# Minibinder mutants against a putative lipoprotein from Microscilla

The target is a putative lipoprotein from Microscilla; the sequence may be one domain of it.

Target sequence: MNKTRFIQLIALVLLFTTACKKKDVLPQLTRGKVTVKVNGELKTFTLANSYLNEGVLSFGNDAKKELMGFSIPEVKEGVYDMSHEKIITAIYSKNEVDYGATNGILGIGKKGSFRLHITKIANNKISGTFEMTVLPNSGNGNNITITEGVFEDIPKI

Starting binder, the first reference: QPRRRRETTYEFDDEDEFRAAARDRILDMGADAERAARIANQPLGFPRPFKNRRGNTVSVFLLRFRDPDRPPRYLLVFVEEFA

This is the structural model for those sequences.
Amino acid sequence: MNKTRFIQLIALVLLFTTACKKKDVLPQLTRGKVTVKVNGELKTFTLANSYLNEGVLSFGNDAKKELMGFSIPEVKEGVYDMSHEKIITAIYSKNEVDYGATNGILGIGKKGSFRLHITKIANNKISGTFEMTVLPNSGNGNNITITEGVFEDIPKI
Amino acid sequence: QPRRRRETTYEFDDEDEFRAAARDRILDMGADAERAARIANQPLGFPRPFKNRRGNTVSVFLLRFRDPDRPPRYLLVFVEEFA
Repeated sequence: MNKTRFIQLIALVLLFTTACKKKDVLPQLTRGKVTVKVNGELKTFTLANSYLNEGVLSFGNDAKKELMGFSIPEVKEGVYDMSHEKIITAIYSKNEVDYGATNGILGIGKKGSFRLHITKIANNKISGTFEMTVLPNSGNGNNITITEGVFEDIPKI
Repeated sequence: QPRRRRETTYEFDDEDEFRAAARDRILDMGADAERAARIANQPLGFPRPFKNRRGNTVSVFLLRFRDPDRPPRYLLVFVEEFA
């Protein structure tokens, strides 16, 4: 290998290393975290799959095909539950099997429950606590009980 | 304060047909093309509202119904709220 080809190989390796390090310069997308119990099992969602966008607060783990969250009419500090005057929906999904609770549809998710407490909105980020009891959309299977939900510094995108 | 609501439901076996139907019906109800497309492509289960031609809020639910042993079904639900 001559000196020119060796230099070209080093530069190529540096480009790949630099590209990987560019993800590290966007810490806001990776700094959010969620802890929660799903049927008593502790789970953590700490990656860029957690976000707030246009009233959708979502916590995800793409590798496990697992997500949960809320659709809310307005993003304000405060409590969002079944008694809210506007439509709110709580969602859990695992392996493409969906569960819900909502005050918006009479026949789907109506017997479930949820409580979302947004405790802080600052620096384009949102923090709070949550819980939900969600029913399978199909009507077949057991409820999912989600407790001790805590989210910190979830980015608005 | 009790609200009068009207639910309208459509069922589909194909996700692309389901999302196209959502877009077309939102357009027919008076939303613009960009809003209709955005709502039709929203994540499953997270409803988003729009204002129809009458000024009423319509919430749009894109729901997947899946049992482990069956192919999924999709429900498109419109919930119109009246004053």

No affinity was measured for any of these proteins: the structures and the binding outcomes alike are computed predictions.

1. Assuming the binder acquired p.Arg48Gln + p.Leu63Gly + p.Arg66Gln, the complex was predicted to be far less stable, so the reference stayed. In the reference, Arg48 on binder strand 2 hydrogen-bonded to target Asn53 and formed a salt bridge with target Glu54. Leu63 on strand 3 rested against target Ile108, and Arg66, in the loop after it, paired with target Glu96. The mutant had no reliable modelled pose, so its new contacts are unknown. Probably the loss of two positive charges facing acidic residues mattered, though the three mutations cannot be separated.

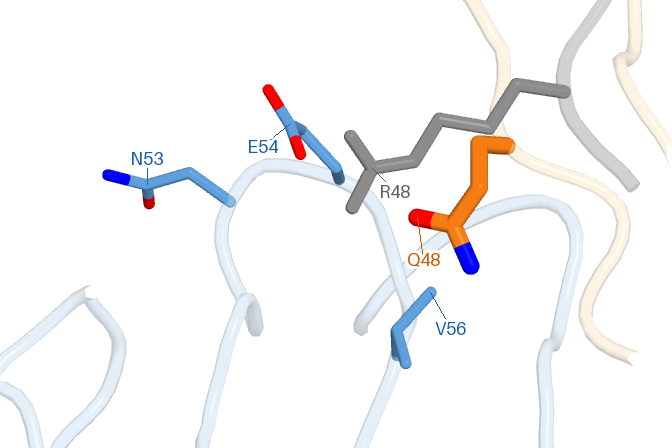
Close-up of p.Arg48Gln, old side chain gray, new one orange, with target Asn53, Glu54 and Val56 in blue. The close-ups each come from a single predicted structure, whose polar contacts are dashed; the description keeps to bonds found in a majority of the models.

2. Under the p.Arg3His + p.Glu7Leu + p.Gly45Tyr mutant, interaction with the target was predicted to be strongly disfavoured; the reference stayed. Arg3, in the N-terminal loop, had only grazed target Glu85. Glu7 on strand 1 had contacted target Ile105, its side chain bonding to the backbone of Leu106. Gly45 on strand 2 lay lightly against target Thr89 and Ile91. No dependable pose was obtained. One likely factor is that leucine cannot make glutamate's hydrogen bond; a bulky tyrosine in place of glycine may also have contributed.

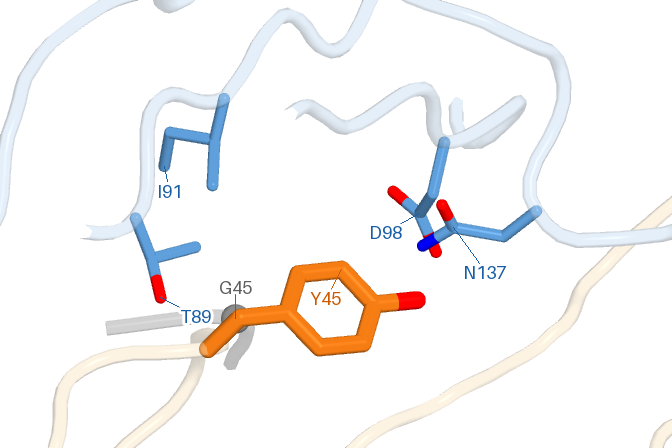
Close-up of p.Gly45Tyr with target Thr89, Ile91, Asp98 and Asn137.

3. Binding after p.Arg5Phe + p.Gly45Ala + p.Leu63Met was predicted to be weaker, and the reference was kept. Arg5 on strand 1 had covered target Ile87 and bonded through its side chain to the backbone of Asn103; Phe5 touched Leu106 instead. Ala45 gained contact with target Ile91, while Met63 lost the contact with Ile108. Hydrogen bonds from Glu7 and Arg48 also disappeared. Phenylalanine's side chain cannot hydrogen-bond as arginine's does, which probably accounts for part of the loss.

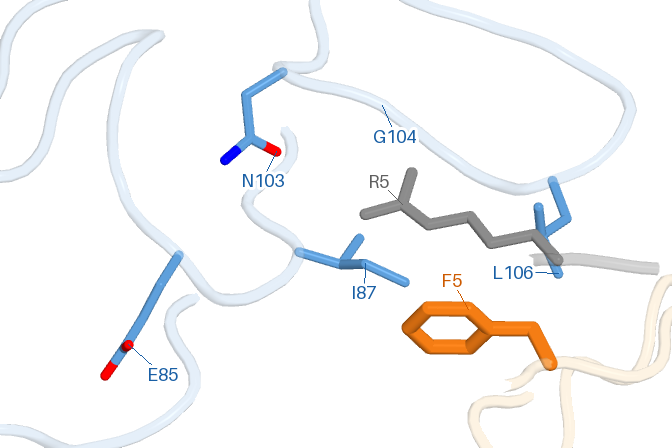
Close-up of p.Arg5Phe with target Glu85, Ile87, Asn103, Gly104 and Leu106.

4. Assuming the binder acquired p.Arg5Leu + p.Arg35Tyr + p.Arg66Ala, the complex was predicted to be far less stable. The reference did not change. Arg5 had its contacts with target Ile87 and Asn103, and Arg66 its salt bridge with target Glu96; Arg35, on helix 2, only brushed target Glu54. The mutant's pose could not be trusted. All three mutations removed a positive charge, and at position 66 this probably left Glu96 without its partner.

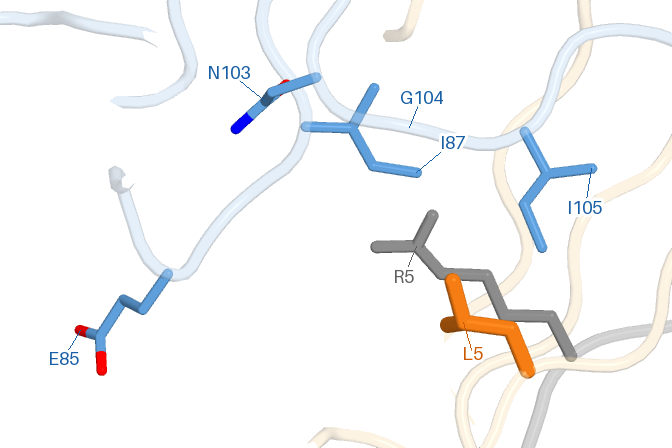
Close-up of p.Arg5Leu with target Glu85, Ile87, Asn103, Gly104 and Ile105.

5. Under the p.Arg5Lys + p.Pro47Ser + p.Arg64Trp mutant, interaction with the target was predicted to be strongly disfavoured, and the reference stood. Arg64 on strand 3 had been richly connected: a salt bridge with target Asp98, a side-chain bond to the backbone of Glu96, and a backbone bond to Asn137. Pro47 on strand 2 had touched target Ser71 and Thr89, with a backbone bond to Ser71. Again there was no reliable pose. Tryptophan carries no charge to answer Asp98, a plausible reason for the loss, but the shares of Lys5 and Ser47 are unknown.

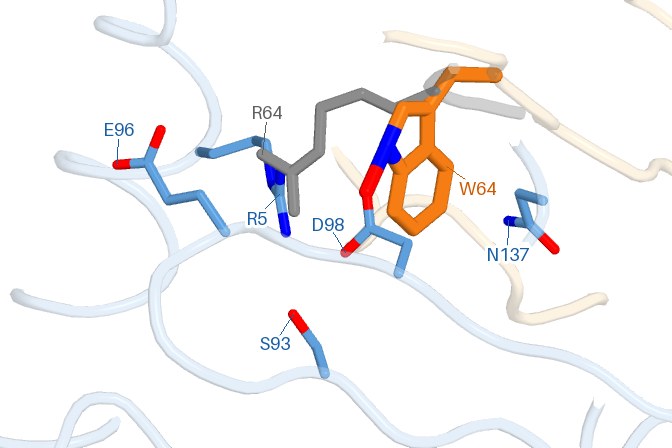
Close-up of p.Arg64Trp with target Ser93, Glu96, Asp98 and Asn137, and binder Arg5.

6. Binding after p.Phe46Arg + p.Leu63Asn + p.Arg66Gln was predicted to be far weaker; the reference was retained. Phe46 on strand 2 had filled a greasy patch formed by target Val56, Leu67, Gly69, Phe70 and Ile91. Leu63 had met Ile108, and Arg66 had paired with Glu96. The model gave no credible arrangement for the mutant. A charged arginine is likely a poor substitute for phenylalanine in such nonpolar surroundings.

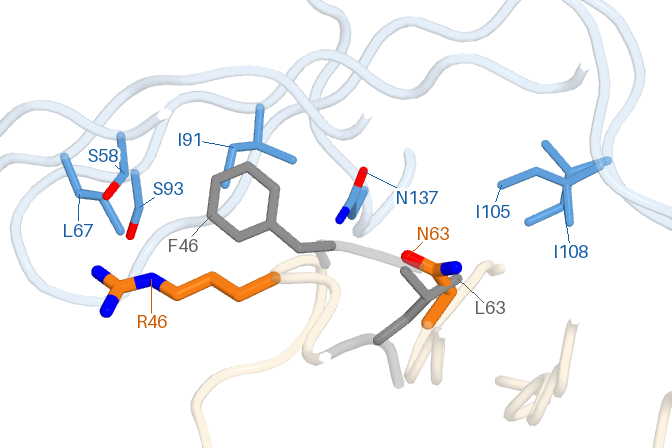
Close-up of p.Phe46Arg and p.Leu63Asn with target residues including Leu67, Ile91, Ile105 and Ile108.

7. Assuming the binder acquired p.Glu7Val + p.Arg35Ala + p.Pro47Phe, the complex was predicted to be about as stable as before, so the reference was not replaced. Phe47 kept the backbone bond to target Ser71 and spread over Ile87, Ile88 and Thr89. Against that, Val7 lost glutamate's hydrogen bond, Ala35 had no lasting contact, and Arg5 and Arg48 each lost a polar interaction. Added nonpolar contact may have offset the lost polar ones.

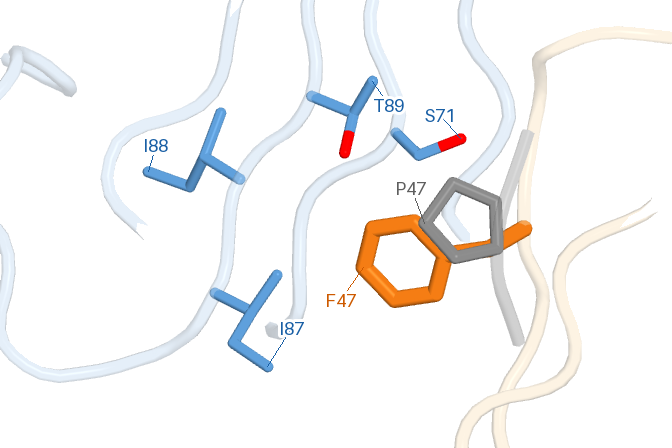
Close-up of p.Pro47Phe with target Ser71, Ile87, Ile88 and Thr89.

8. Under the p.Arg38Ala + p.Phe46His + p.Leu63Ile mutant, interaction with the target was predicted to be strongly disfavoured. The reference remained. Arg38, on helix 2, had scarcely met target Glu54, whereas Phe46 had its broad nonpolar contacts and Leu63 touched Ile108. No firm pose emerged. Histidine is aromatic but smaller and more polar than phenylalanine, which probably suits this patch less well.

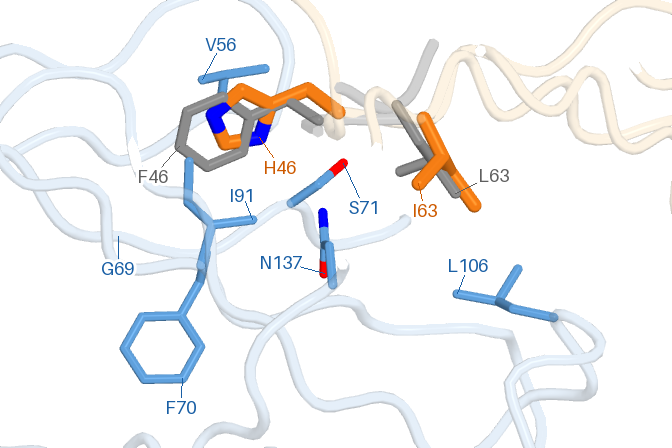
Close-up of p.Phe46His and p.Leu63Ile with target residues including Val56, Phe70, Ile91 and Leu106.

9. Binding after p.Phe46Arg + p.Arg48Asp + p.Arg66Asn was predicted to be far weaker, leaving the reference in place. The mutations struck the nonpolar contact of Phe46, the pairing of Arg48 with target Glu54, and that of Arg66 with target Glu96. The pose was too uncertain to read. Asp48 would place a negative charge near Glu54, so repulsion is a reasonable inference alongside the loss of Phe46.

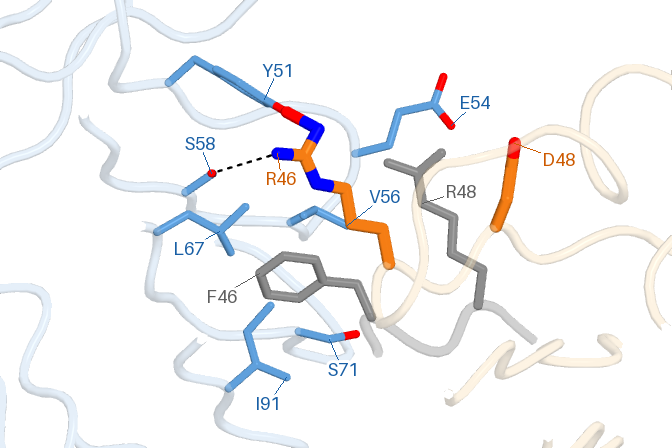
Close-up of p.Phe46Arg and p.Arg48Asp with target residues including Glu54, Val56, Leu67 and Ile91.

10. Assuming the binder acquired p.Arg48Phe + p.Leu75Phe + p.Val79Glu, the complex was predicted to be less stable, and the reference held. Phe48 exchanged the polar contacts with target Asn53 and Glu54 for contact with Val56. On strand 4, Phe75 made no lasting contact, while Glu79 still touched target Ile87. Side-chain bonds from Arg5 and Glu7 were lost too. Phenylalanine cannot replace arginine's charge beside Glu54, a likely part of the cost.

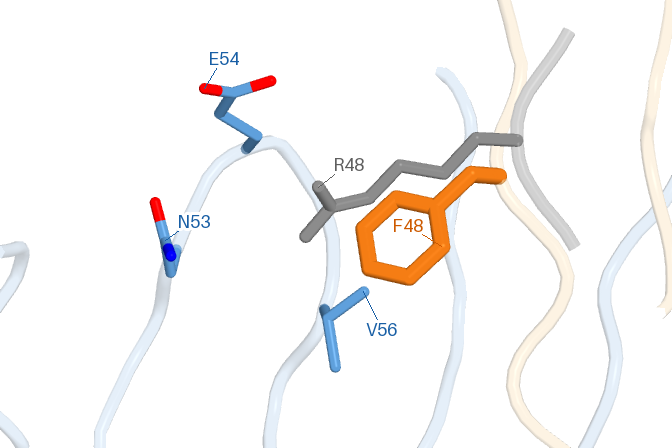
Close-up of p.Arg48Phe with target Asn53, Glu54 and Val56.

11. Under the p.Arg3Asn + p.Arg64Phe + p.Arg66Met mutant, interaction with the target was predicted to be strongly disfavoured; the reference was unchanged. Arg64 and Arg66 had formed salt bridges with target Asp98 and Glu96 respectively, while Arg3 had little contact. The mutant yielded no trustworthy pose. Two uncharged side chains now faced two acidic residues, which probably explains much of the loss.

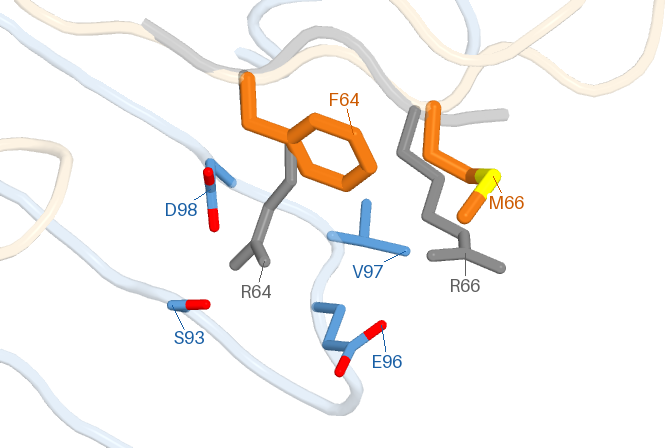
Close-up of p.Arg64Phe and p.Arg66Met, laid onto the earlier design's pose, with target Ser93, Glu96, Val97 and Asp98.

12. Binding after p.Arg38His + p.Gly45Trp + p.Phe46Leu was predicted to be far weaker, and the reference carried on. Arg38 and Gly45 had made only light contacts, with target Glu54 and with Thr89 and Ile91; Phe46 had held the nonpolar patch. No clear pose was available. Leucine is nonpolar but smaller than phenylalanine and not aromatic, so it may fill the patch less well. The large Trp45 next door could equally be responsible.

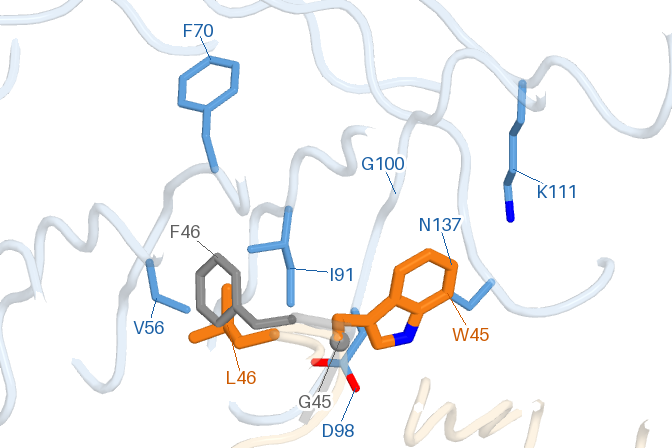
Close-up of p.Phe46Leu and p.Gly45Trp with target residues including Val56, Phe70, Ile91 and Asn137.

13. Assuming the binder acquired p.Gly45Ser + p.Pro47Ser + p.Phe65Leu, the complex was predicted to be far more stable, and this mutant became the new reference. Ser45 touched target Ile91 and hydrogen-bonded to Asn137. Ser47 made lighter contact than Pro47 had, and Leu65 on strand 3 kept phenylalanine's contacts with target Asn137 and Ser138. Phe61, unmutated, also reached Ile87 and Thr102. Serine's ability to hydrogen-bond may have helped, but the contacts do not fully explain so large a gain or assign it to one mutation.

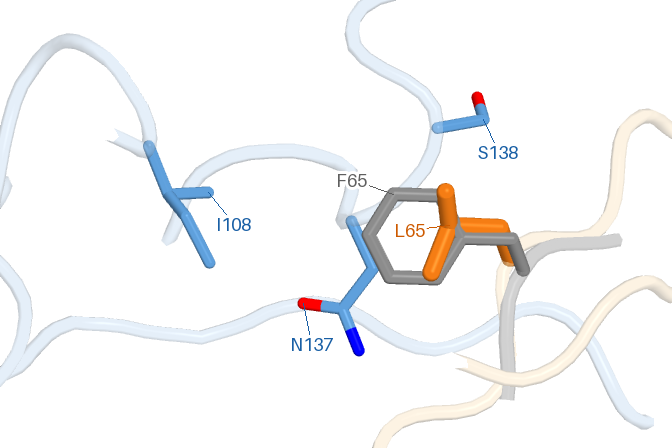
Close-up of p.Phe65Leu with target Ile108, Asn137 and Ser138.

14. Under the p.Gln42Phe + p.Asn52Thr + p.Arg70Gln mutant, interaction with the target was predicted to be favoured, and it became the reference. Gln42, in the loop before strand 2, had no lasting contact; Phe42 settled against target Val56. Positions 52 and 70 had no steady contact before or after. The side chain of Arg48 also gained a bond to the backbone of Glu54. New nonpolar contact at Val56 is the likeliest visible contributor.

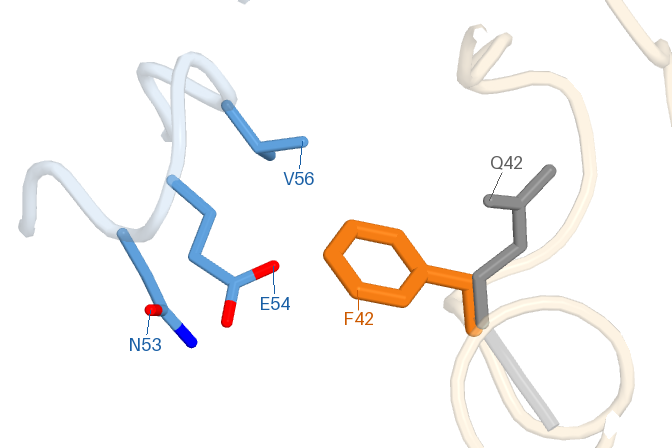
Close-up of p.Gln42Phe with target Asn53, Glu54 and Val56.

15. Binding after p.Arg5Ile + p.Arg48Met + p.Leu65Met was predicted to be weaker, so the reference from the previous mutant was kept. Arg5 had touched target Ile87 and Leu106 and bonded to the backbone of Asn103; Ile5 held nothing steadily. Met48 rested on Glu54 but lost arginine's hydrogen bond. Met65 preserved the contacts with Asn137 and Ser138. Losing two hydrogen-bonding, charged side chains probably weakened the interface.

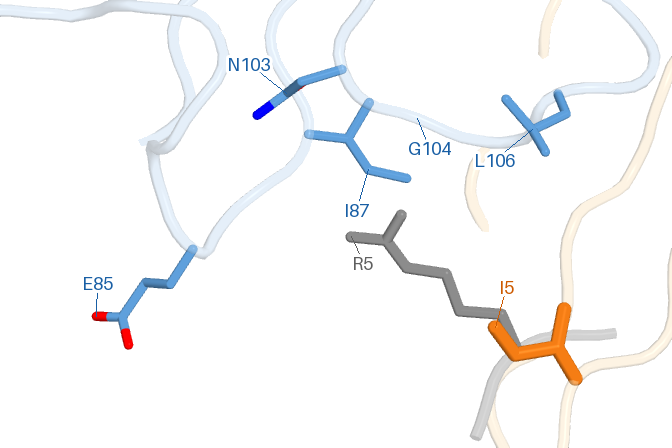
Close-up of p.Arg5Ile with target Glu85, Ile87, Asn103, Gly104 and Leu106.

16. Assuming the binder acquired p.Gln1Gly + p.Ser45Gly + p.Phe82Leu, the complex was predicted to be more stable, and this mutant became the reference. Gly45 gave up serine's hydrogen bonds to target Asp98 and Asn137 and returned to light contact with Thr89 and Ile91. Positions 1 and 82, near the chain ends, had no steady contact either way. Arg38 and Arg48 gained contacts with target Glu54 and Gly55, but these do not clearly explain the improvement.

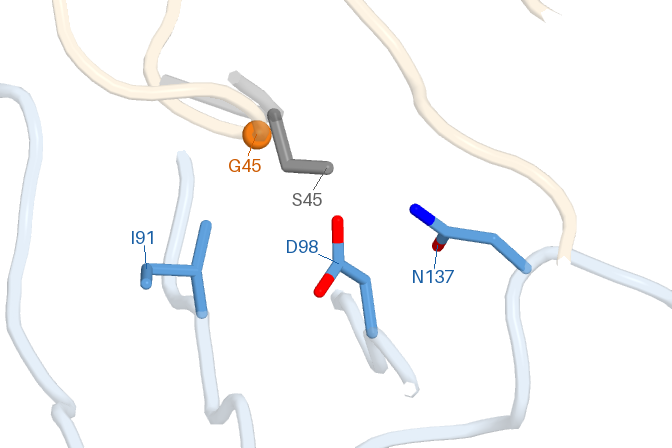
Close-up of p.Ser45Gly with target Ile91, Asp98 and Asn137.

17. Under the p.Arg3Tyr + p.Phe46Arg + p.Arg64His mutant, interaction with the target was predicted to be strongly disfavoured; the reference stayed. Phe46 had covered the nonpolar patch, now including target Ser71, and Arg64 had kept its links to Glu96, Asp98 and Asn137. Arg3 had barely met Glu85. The pose was lost to confident modelling. Putting a charge into the nonpolar patch was probably costly, though Arg64 changed at the same time.

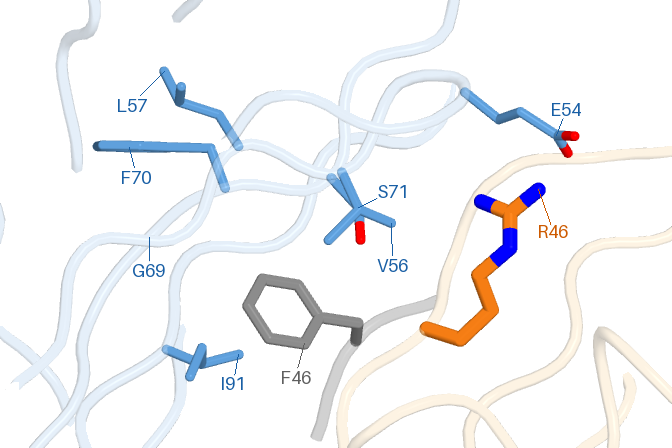
Close-up of p.Phe46Arg, laid onto the earlier design's pose, with target residues including Val56, Gly69, Phe70 and Ile91.

18. Binding after p.Ser47Pro + p.Arg64Tyr + p.Glu81Met was predicted to be far weaker, and the reference was not replaced. Ser47 had bonded to target Thr89 and, through its backbone, to Ser71. Arg64 had its salt bridge with Asp98, and Glu81 on strand 4 lay lightly against Ile87. No secure pose was found. Tyrosine is polar but lacks arginine's positive charge, a likely reason for some of the loss.

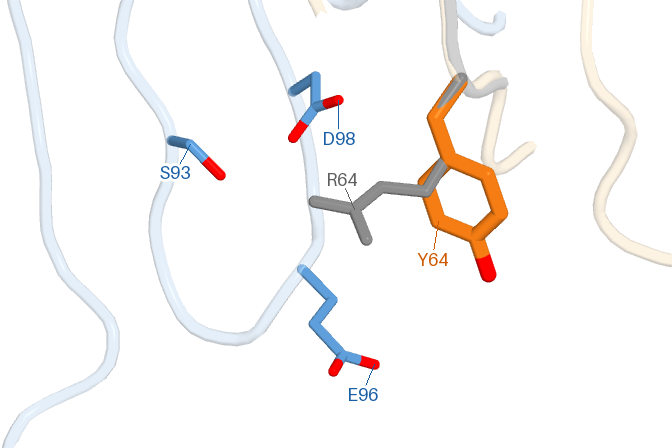
Close-up of p.Arg64Tyr, laid onto the earlier design's pose, with target Ser93, Glu96 and Asp98.

The best design overall was therefore the mutant from paragraph 16. Relative to the starting binder it carried p.Gln1Gly + p.Gln42Phe + p.Pro47Ser + p.Asn52Thr + p.Phe65Leu + p.Arg70Gln + p.Phe82Leu, and it was predicted to bind far more strongly.

Final binder: GPRRRRETTYEFDDEDEFRAAARDRILDMGADAERAARIANFPLGFSRPFKTRRGNTVSVFLLRLRDPDQPPRYLLVFVEELA

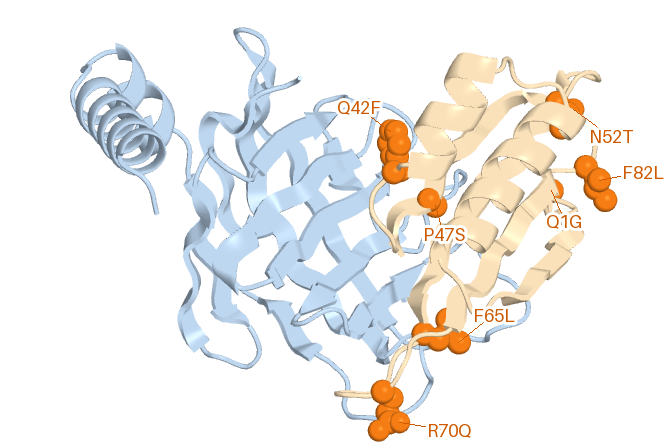
The whole final complex, target pale blue and binder pale orange, with side chains that differ from the start as orange spheres.

What does this target want from a binder? Every mutant combined three mutations, so these lessons are what the predictions favor, not isolated effects. They favor a large, nonpolar aromatic at binder position 46, against target Val56, Leu67, Phe70 and Ile91: arginine, histidine and leucine all appeared only in much weaker mutants. They favor arginine at 64 and 66, facing target Asp98 and Glu96; no replacement tried at either site came with a gain. Arginine also looks preferable at 48, near Glu54, and at 5, where it reaches Ile87 and the backbone of Asn103.

Phenylalanine at 42, against Val56, and leucine at 65, beside Asn137 and Ser138, both arrived in improved mutants. Position 47 is less settled: serine appeared in both a much weaker and a much stronger mutant, and phenylalanine in a neutral one. At 45, glycine is the safer choice, since tyrosine and tryptophan accompanied large losses and serine was later removed in an improved mutant. Above all, the predictions advise against putting charge into the nonpolar patch, or removing the arginines that face the target's acidic residues.